# Side-chain changes in a minibinder against a Propioniciclava histidine phosphatase

The target was a histidine phosphatase family protein from Propioniciclava.

Target sequence: MSSSPRFTFVRHGQCVANAQGRVVGQLDSPLTTLGYTQAEGAAVRLAGRRDLTAVITSDLQRAHATARIIAGVLDLPLFVEPGLREQHFGSMQGELFGDLTASSPGREHINEVRWGGGESVADVYARVLDTFVRIEAAHPGPVVLVTHGHVIQIGMSLLRGHGARDIEWFDLPNGGIVNAPPPVPAT

Starting minibinder: NDAIEMLAQLFFQWRGLKDFERNVRDDLDADDDDDDDDDEREEQLRILRRQRRQLRARIDRIIRYLD

In silico complex, binder last:
């Protein structure tokens, strides 16, 4: 029998700021009606996963609301982990993607640039590493992690053994599900 | 330096507009039988595709400058 993925990531359903084309970050944007439908769809797609032991979520309301639906359908306990919050984009949060201007001091690598006094990609990478260690220590079985786009993309690169400067970006829709890769051998 | 900072912002913006395009498409797919909203969303998709092409051209120019 093949082992189940240790983490199953779910990106929250569409929020209001997503629908407006705005940078969300750690702004507490609520789900849209479509966002709730997407959360229900994710829950249905996970309903056959009898290996799962818990749902763990970012405390931002769009992720928490998505996670409540999933936990309800799967009949699993729900836990909150603030380390799963989206990248903080500082003063850029709420801006239209079409209107952005850069204001952060220069760095040696694009993944080390902090915009508007927020987090860099490298900052998120370090936070996500610490967060995964805590989750693994507290939850011995396979779990669902309901979180955000950049956290999932950075987390997947981390789990594939890439460093903070070597993030592999991929398309991830709202309500999308991504399974963690098999563990990288320690030897 | 200013070029690295600009490139970082432009890539973020390009990815964000791609995600927004998907959201507009998802909204279009979710609405039944409302022709006025469909036309507006299809025009928005055309605008977003143009914006992303222009942004990609700016990214490519900066990359060539750094080479």
């Amino acid at each position: 029998m093949s082992s189940s993925p240790r983490f199953t990531f779910v990106r929250h359903g569409q929020c209001v700021a997503n629908a407006q084309g705005r940078v969300v970050g750690q702004l507490d944007s609520p789900l849209t009606t479509l966002g709730y439908t997407q959360a229900e769809g994710a829950a249905v797609r996970l309903a056959g996963r009898r290996d799962l032991t818990a749902v763990i979520t970012s405390d931002l309301q769009r992720a928490h609301a998505t996670a409540r639906i999933i936990a309800g359908v799967l009949d699993l306990p729900l836990f909150v982990e603030p380390g799963l919050r989206e990248q903080h984009f500082g003063s850029m949060q709420g801006e239209l993607f079409g209107d952005l201007t850069a204001s952060s001091p220069g760095r040696e690598h694009i993944n080390e640039v902090r915009w508007g006094g927020g987090e860099s990609v490298a900052d998120v990478y370090a936070r996500v590493l610490d967060t995964f260690v805590r989750i693994e220590a507290a939850h011995p079985g396979p779990v669902v992690l309901v979180t955000h786009g950049h956290v999932i993309q950075i987390g997947m690169s981390l789990l594939r053994g890439h460093g903070a400067r070597d993030i592999e970006w991929f398309d991830l829709p709202n309500g999308g599900i991504v399974n963690a890769p098999p563990p990288v051998p320690a030897t | 330096n200013d070029a690295i900072e600009m490139l970082a912002q432009l890539f973020f913006q390009w990815r964000g507009l791609k995600d927004f395009e998907r959201n507009v498409r998802d909204d279009l797919d979710a609405d039944d039988d409302d022709d006025d909203d469909d036309d507006e969303r299809e025009e928005q998709l055309r605008i977003l595709r143009r914006q992303r092409r222009q942004l990609r051209a700016r990214i490519d120019r900066i990359i060539r400058y750094l080479d």

All structures and binding outcomes described here came from computation, and none was measured.

## 1. Leucine 7 to alanine and lysine 18 to isoleucine

The first mutant altered two residues in the binder's first helix: Leu7, which lay against the target's Ile110, and Lys18, which formed a salt bridge with the target's Asp171. It was predicted to bind far more weakly than the parent sequence, at this stage the starting design, and was discarded. No reliable binding arrangement emerged. A shortened hydrophobic side chain and a lost charge pair were both plausible causes, and their effects could not be separated.

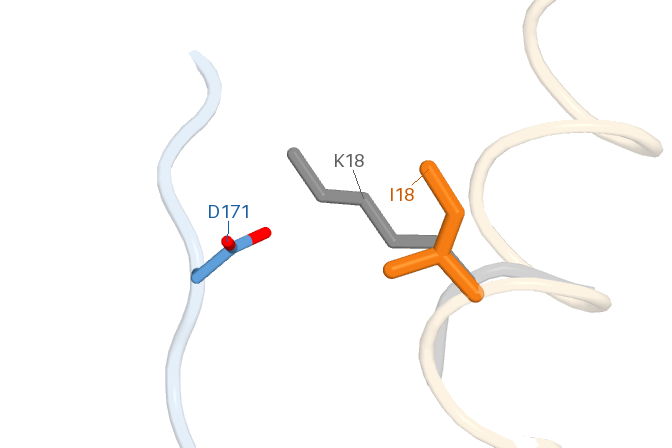
Lysine 18 to isoleucine beside the target's Asp171, with the old side chain gray, the new one orange and target residues blue. The close-ups each come from a single predicted structure, whose polar contacts are dashed; the text counts only contacts that most of the models share.

## 2. Glutamate 5 to isoleucine

Binder Glu5 rested on Ser104 and Pro105 in a target loop. With isoleucine there, the mutant scored level with the parent sequence, which was retained. Ile5 touched only Pro105, and nearby contacts were reshuffled, with binder Ala8 losing the target's Val113 and binder Gln13 gaining a hydrogen bond to the target's backbone. The glutamate's charge appeared dispensable.

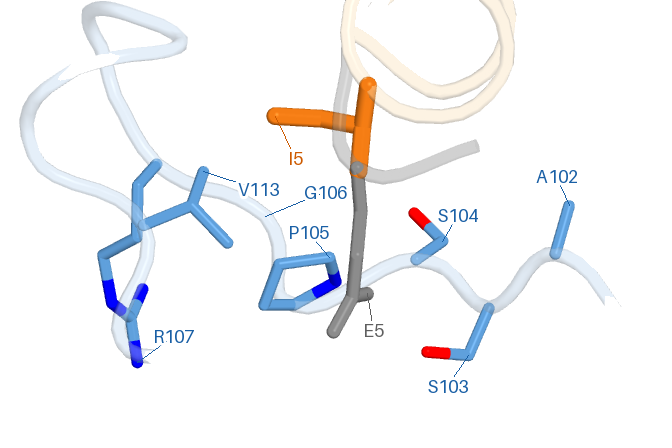
Glutamate 5 to isoleucine near the target's Ser104 and Pro105.

## 3. Leucine 7 to isoleucine and asparagine 23 to aspartate

Binder Leu7 contacted the target's Ile110, while binder Asn23 hydrogen-bonded to the target's Gln14 and Asn174 and lay against Asn18. Changing both was computed to be strongly unfavorable, and neither change was kept. The complex could not be modelled with confidence. Aspartate cannot donate side-chain hydrogen bonds as asparagine does, which made it a suspect, but this mutant alone could not establish the cause.

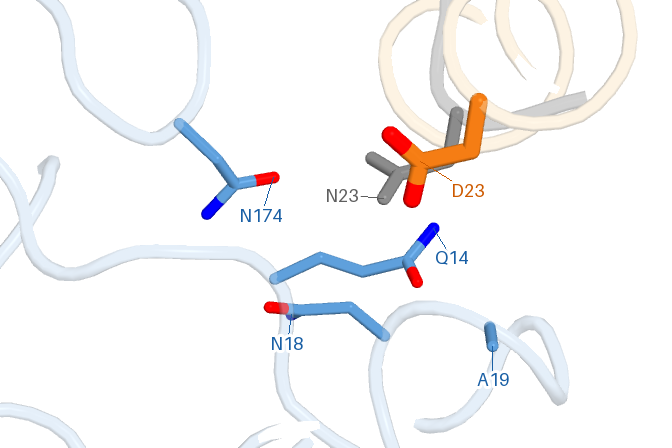
Asparagine 23 to aspartate among the target's Gln14, Asn18 and Asn174.

## 4. Isoleucine 4 to aspartate

Near the start of the first helix, binder Ile4 leaned on the target's His109 and Ile110. The aspartate mutant came out about even in the prediction and was not adopted. Asp4 only grazed Ile110, but binder Glu5 now reached that residue and binder Met6 met the target's Ala102. This end of the interface seemed able to rearrange around a lost hydrophobic contact.

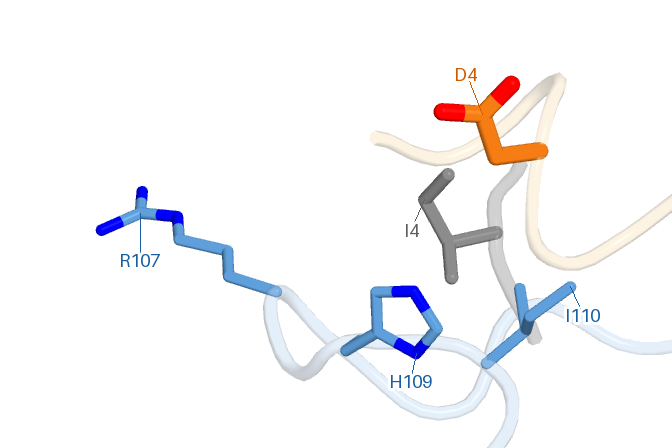
Isoleucine 4 to aspartate beside the target's His109 and Ile110.

## 5. Leucine 7 to isoleucine

Binder Leu7, the neighbor of the target's Ile110, was now changed to isoleucine on its own. Predicted binding was essentially unchanged, and the parent sequence stood. Ile7 made no lasting contact with the target, suggesting that the leucine's contribution was modest. The result also pointed to aspartate 23 as the likely source of the loss in mutant 3.

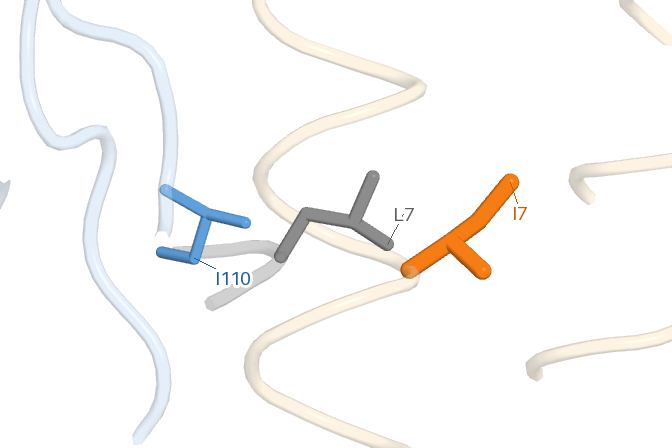
Leucine 7 to isoleucine next to the target's Ile110.

## 6. Glycine 16 to asparagine

Gly16, in the binder's first helix, only brushed the target's Phe97. The asparagine mutant was expected to be a much weaker binder and was dropped. It yielded no dependable model of the complex. Because glycine has no side chain, it may have let the helix approach the target more closely than a larger residue could.

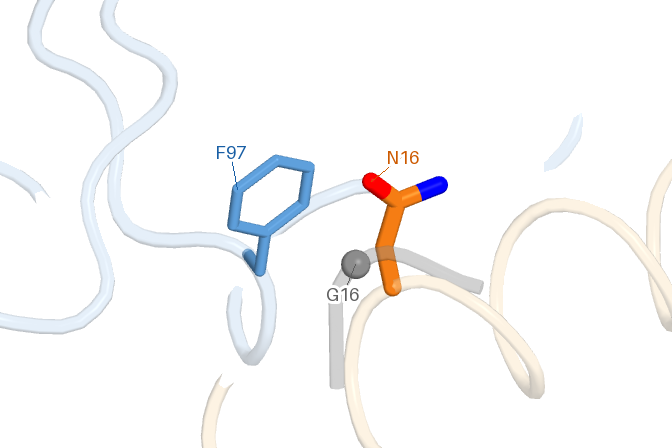
Glycine 16 to asparagine near the target's Phe97.

## 7. Aspartate 27 to glutamate

Binder Asp27 accepted a hydrogen bond from the target's Gln14. Lengthening it to glutamate was computed to be neutral, so aspartate stayed. Glu27 made the same bond, and the site apparently accommodated a carboxylate at either length.

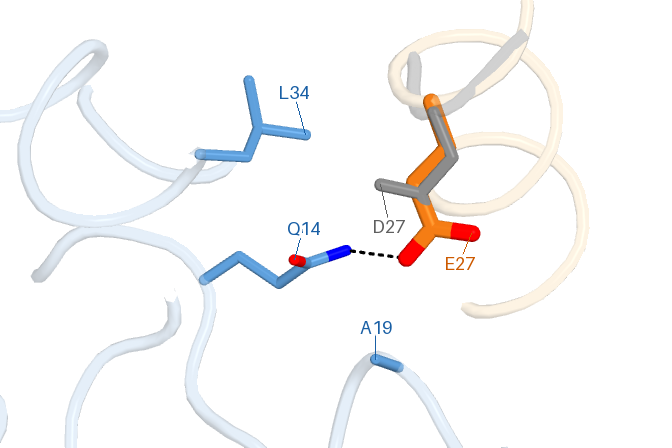
Aspartate 27 to glutamate near the target's Gln14, Ala19 and Leu34.

## 8. Phenylalanine 12 to tryptophan

Binder Phe12 occupied a largely hydrophobic pocket formed by the target's Val23, Phe89, Phe97, Leu100, Trp115 and His150. The tryptophan mutant scored below the parent sequence and was set aside. Trp12 retained most of those neighbors, gaining Met92 and losing His150. The contacts alone did not explain the decline, though the larger ring system may have fitted the pocket less comfortably.

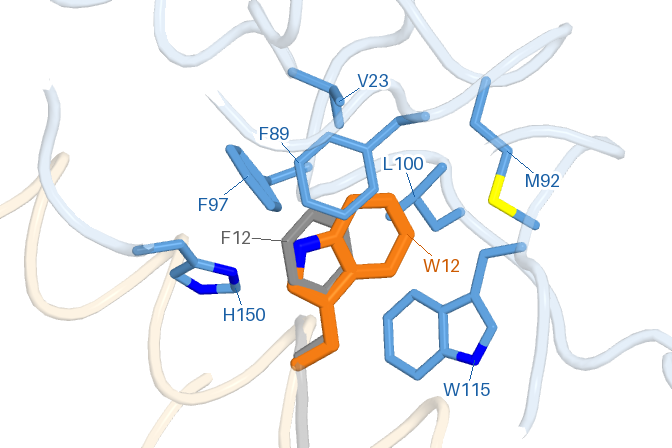
Phenylalanine 12 to tryptophan among the target's Val23, Phe89, Met92, Phe97, Leu100, Trp115 and His150.

## 9. Glycine 16 to aspartate

Binder Gly16, in glancing contact with the target's Phe97, was next replaced by aspartate. This mutant came out far behind in the prediction and was rejected. As with asparagine, no credible placement on the target was found. Since a neutral and a charged side chain of similar size fared alike, crowding or the burial of a polar group seemed a likelier explanation than charge alone.

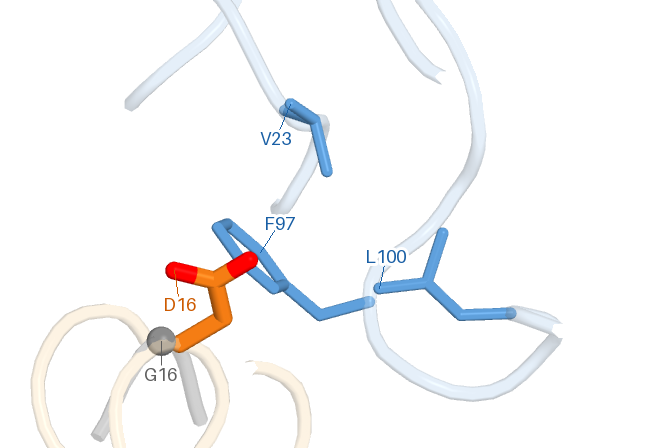
Glycine 16 to aspartate, overlaid on the parent sequence's pose, with the target's Val23, Phe97 and Leu100.

## 10. Aspartate 19 to asparagine

Asp19 of the binder formed a salt bridge with Arg11, on a strand of the target. Asparagine in its place was predicted to bind much more weakly and was not carried forward. The binder's position became uncertain in the model. The two side chains have nearly the same shape, so the negative charge opposite the arginine was probably what mattered.

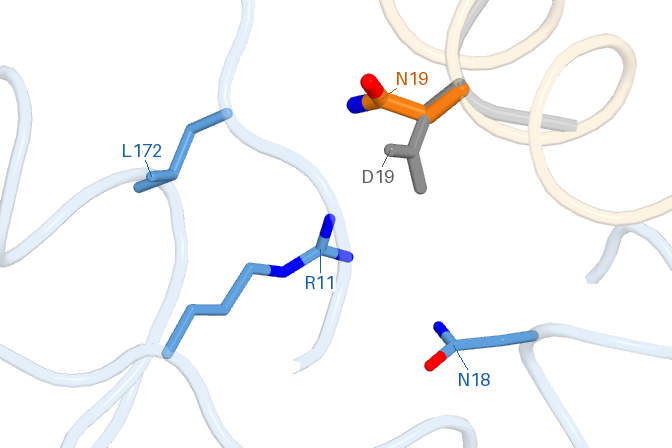
Aspartate 19 to asparagine near the target's Arg11, Asn18 and Leu172.

## 11. Phenylalanine 20 to histidine and arginine 22 to glutamate

Binder Phe20 lay across the target's Gln20 and Gly21, and binder Arg22 paired with the target's Asp171 while touching Pro173. The double mutant scored far below the parent sequence, which remained in place. No trustworthy complex was obtained. Glutamate may have been repelled by Asp171, or the smaller, more polar histidine may have covered its patch poorly, but neither change was tested alone.

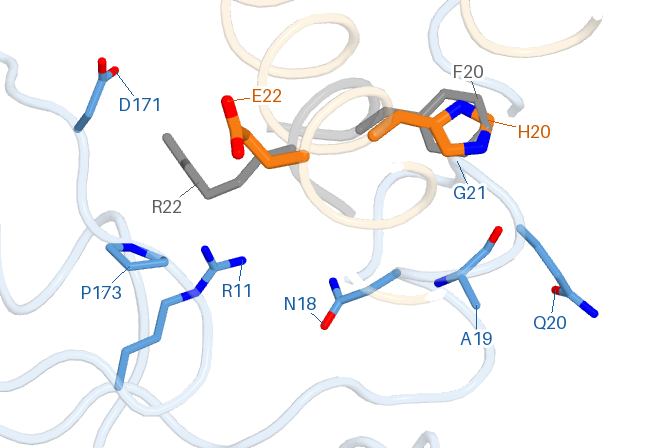
Phenylalanine 20 to histidine and arginine 22 to glutamate, with target residues including Gln20, Gly21, Asp171 and Pro173.

## 12. Glutamine 9 to leucine

Binder Gln9 hydrogen-bonded to the backbone of the target's Leu100 and touched Thr101 and Ala102. The change to leucine was computed to be strongly favorable, and this mutant became the new parent sequence.

Leu9 gave up the hydrogen bond and nestled against the target's Leu100, Thr101 and Trp115. Sitting about one helical turn from binder Phe12, it probably enlarged the same hydrophobic cluster. The glutamine's bond had switched to the target's Ser103 in several earlier mutants, hinting that it was loosely held. A polar group must shed water to make such a bond, whereas burying leucine is generally favorable in itself.

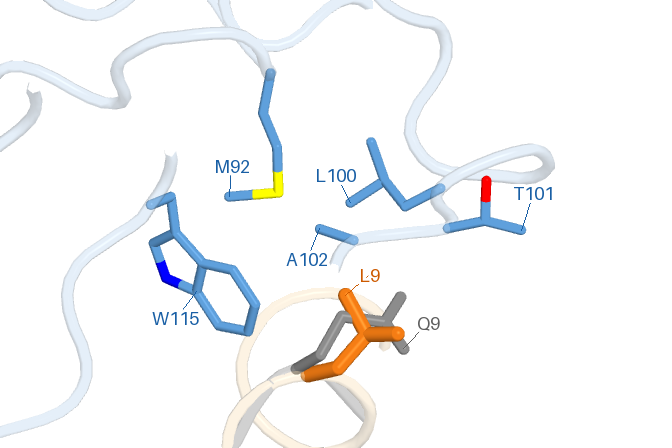
Glutamine 9 to leucine among the target's Met92, Leu100, Thr101, Ala102 and Trp115.

## 13. Phenylalanine 20 to tyrosine

In the parent sequence, now carrying Leu9, binder Phe20 still covered the target's Gln20 and Gly21. The tyrosine mutant was expected to be an equally good binder and was not taken up. Tyr20 kept both contacts, suggesting that the ring did the work and the hydroxyl added little.

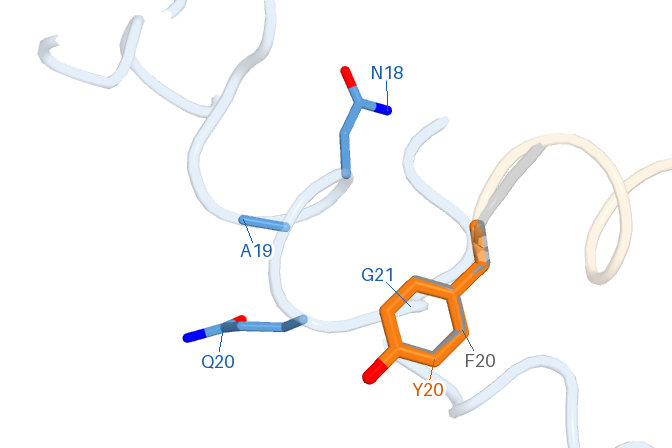
Phenylalanine 20 to tyrosine over the target's Gln20 and Gly21.

## 14. Phenylalanine 12 to leucine

Binder Phe12 now contacted the target's Val23, Phe89, Met92, Phe97, Leu100 and His150. Substituting leucine left predicted binding about the same, and phenylalanine was retained. Leu12 held on to Phe89, Phe97 and Leu100 and picked up Trp115, while losing the others. The pocket thus seemed not to require an aromatic ring, and to tolerate a smaller residue better than a larger one, although tryptophan had been tested before Leu9 was present.

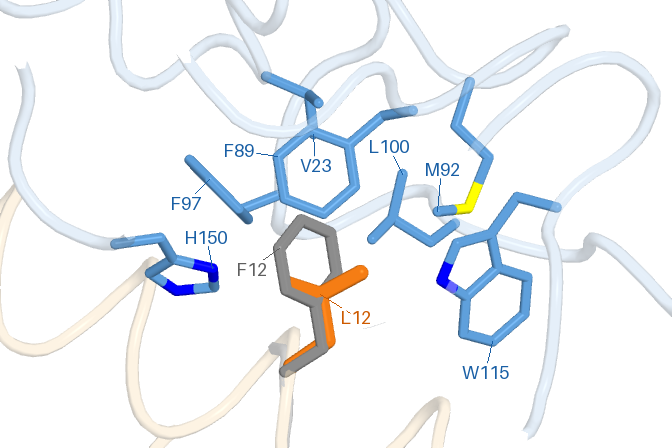
Phenylalanine 12 to leucine in the target pocket that includes Phe89, Phe97, Leu100 and Trp115.

## 15. Phenylalanine 12 to leucine and isoleucine 62 to valine

This mutant combined the change at the pocket-filling binder Phe12 with one at Ile62, a residue of the binder's second helix that had no persistent target contact. It scored on a par with the parent sequence, and neither change was kept. Leu12 touched the same residues as in mutant 14, and Val62 also stayed off the target. Trimming this residue away from the interface evidently made little difference.

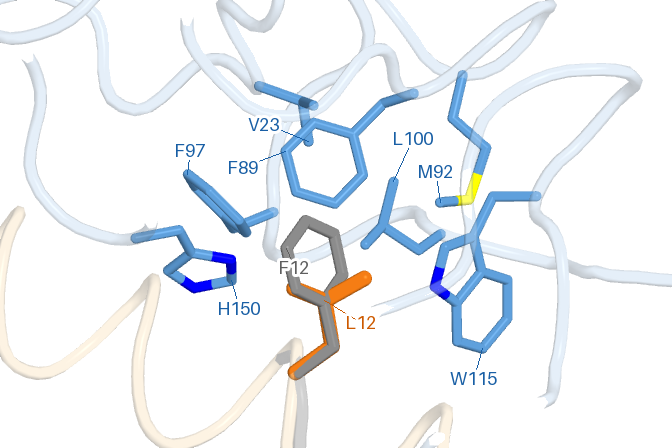
Phenylalanine 12 to leucine in the double mutant, with target residues including Phe89, Phe97, Leu100 and Trp115.

## 16. Alanine 8 to serine

Binder Ala8 was tucked against the target's Ile110, Val113 and Trp115. With serine, the binder came out behind in the prediction, so alanine stayed. Ser8 gained a hydrogen bond to the backbone of Ile110 and still touched Ile110 and Val113. However, both it and binder Leu9 lost contact with Trp115, which met binder Phe12 instead. The new bond probably did not repay the cost of placing a hydroxyl in a nonpolar niche.

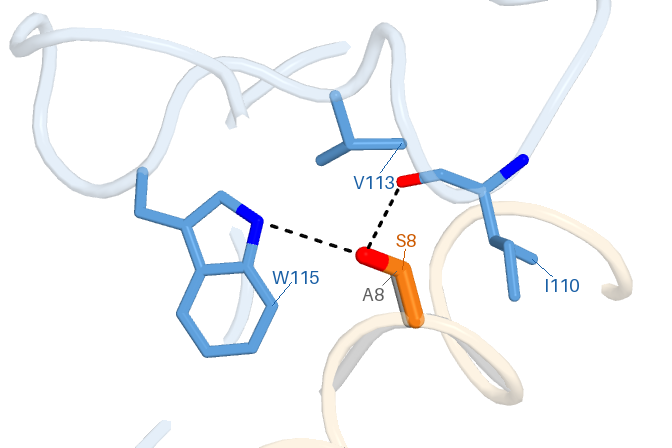
Alanine 8 to serine beside the target's Ile110, Val113 and Trp115.

## 17. Arginine 22 to serine

In this parent sequence, binder Arg22 hydrogen-bonded to the backbone of the target's Leu172 and touched Pro173, but also lay close to the target's positively charged Arg11. The serine mutant was predicted to bind about as tightly and was not adopted. Ser22 had no stable contact with the target, so relief from repulsion may have offset the lost interactions. Arginine looked dispensable, which suggested that its absence alone did not explain mutant 11.

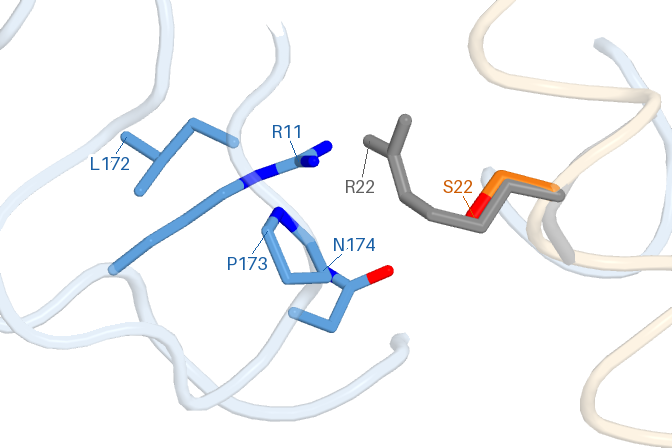
Arginine 22 to serine near the target's Arg11, Leu172, Pro173 and Asn174.

## 18. Glutamate 5 to valine and phenylalanine 11 to tyrosine

Binder Glu5 touched the target's Ser104 and Pro105 and hydrogen-bonded to the backbone of Gly106, while binder Phe11 rested on the target's Ile110. The double mutant was predicted to bind more tightly than the parent sequence, and both changes were kept.

Val5 contacted Ser104 and reached the target's Trp115, and Tyr11 remained against Ile110. Valine may have extended the hydrophobic cluster around Trp115, a residue that isoleucine had not reached in the neutral mutant 2. Neither change was tested separately, however, so the gain could be assigned only to the pair.

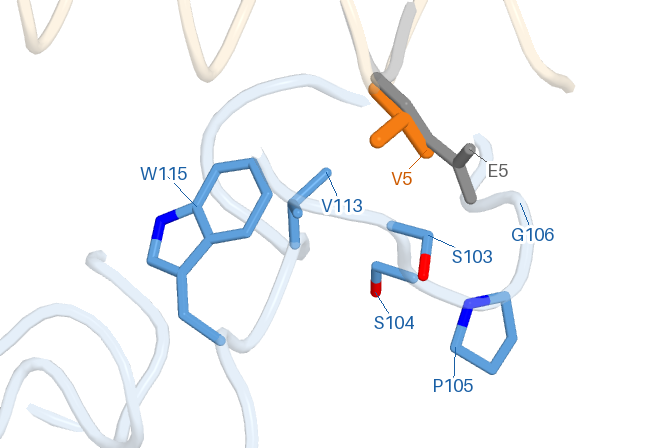
Glutamate 5 to valine near the target's Ser104, Pro105, Gly106 and Trp115.

## The resulting design and the target's preferences

Mutant 18 was the best design overall, carrying glutamate 5 to valine, glutamine 9 to leucine and phenylalanine 11 to tyrosine. Its interface was modelled with confidence, and it was expected to be a far stronger binder than the starting design.

Final minibinder: NDAIVMLALLYFQWRGLKDFERNVRDDLDADDDDDDDDDEREEQLRILRRQRRQLRARIDRIIRYLD

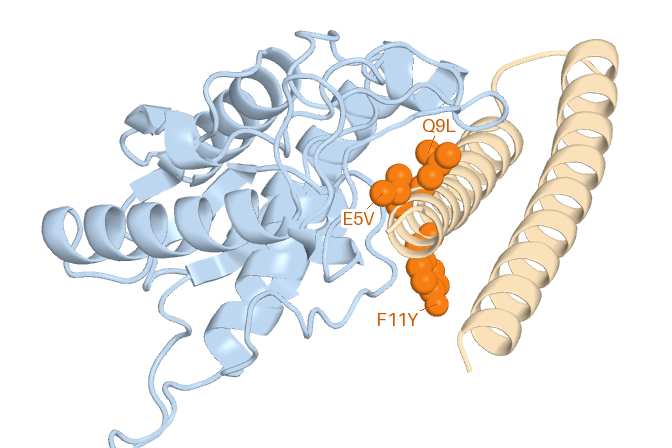
The final complex, with the target pale blue, the binder pale orange and the side chains that differ from the start as orange spheres.

The predictions favored a binder whose first helix presented a hydrophobic face to the target's Phe89, Phe97, Leu100, Ile110 and Trp115. On the binder, that meant alanine at position 8, leucine at 9 and phenylalanine or leucine at 12, with glycine at 16 allowing a close approach. Val5 and Tyr11 were favored as a pair.

Farther along the helix, the predictions favored specific polar partners: binder Asp19 opposite the target's Arg11 and, by inference, binder Asn23 beside the target's Gln14 and Asn174. Binder Lys18 against the target's Asp171 was prudent to keep, though never tested alone. Binder position 20 accepted phenylalanine or tyrosine, position 27 accepted either acidic residue, and positions 4, 7 and 22 each tolerated a change that removed most or all of their contacts.

The changes to avoid, by these predictions, were serine at binder position 8, tryptophan at 12, asparagine or aspartate at 16, loss of the charge at 19 and probably aspartate at 23. Alanine 7 with isoleucine 18, and histidine 20 with glutamate 22, were strongly disfavored as pairs.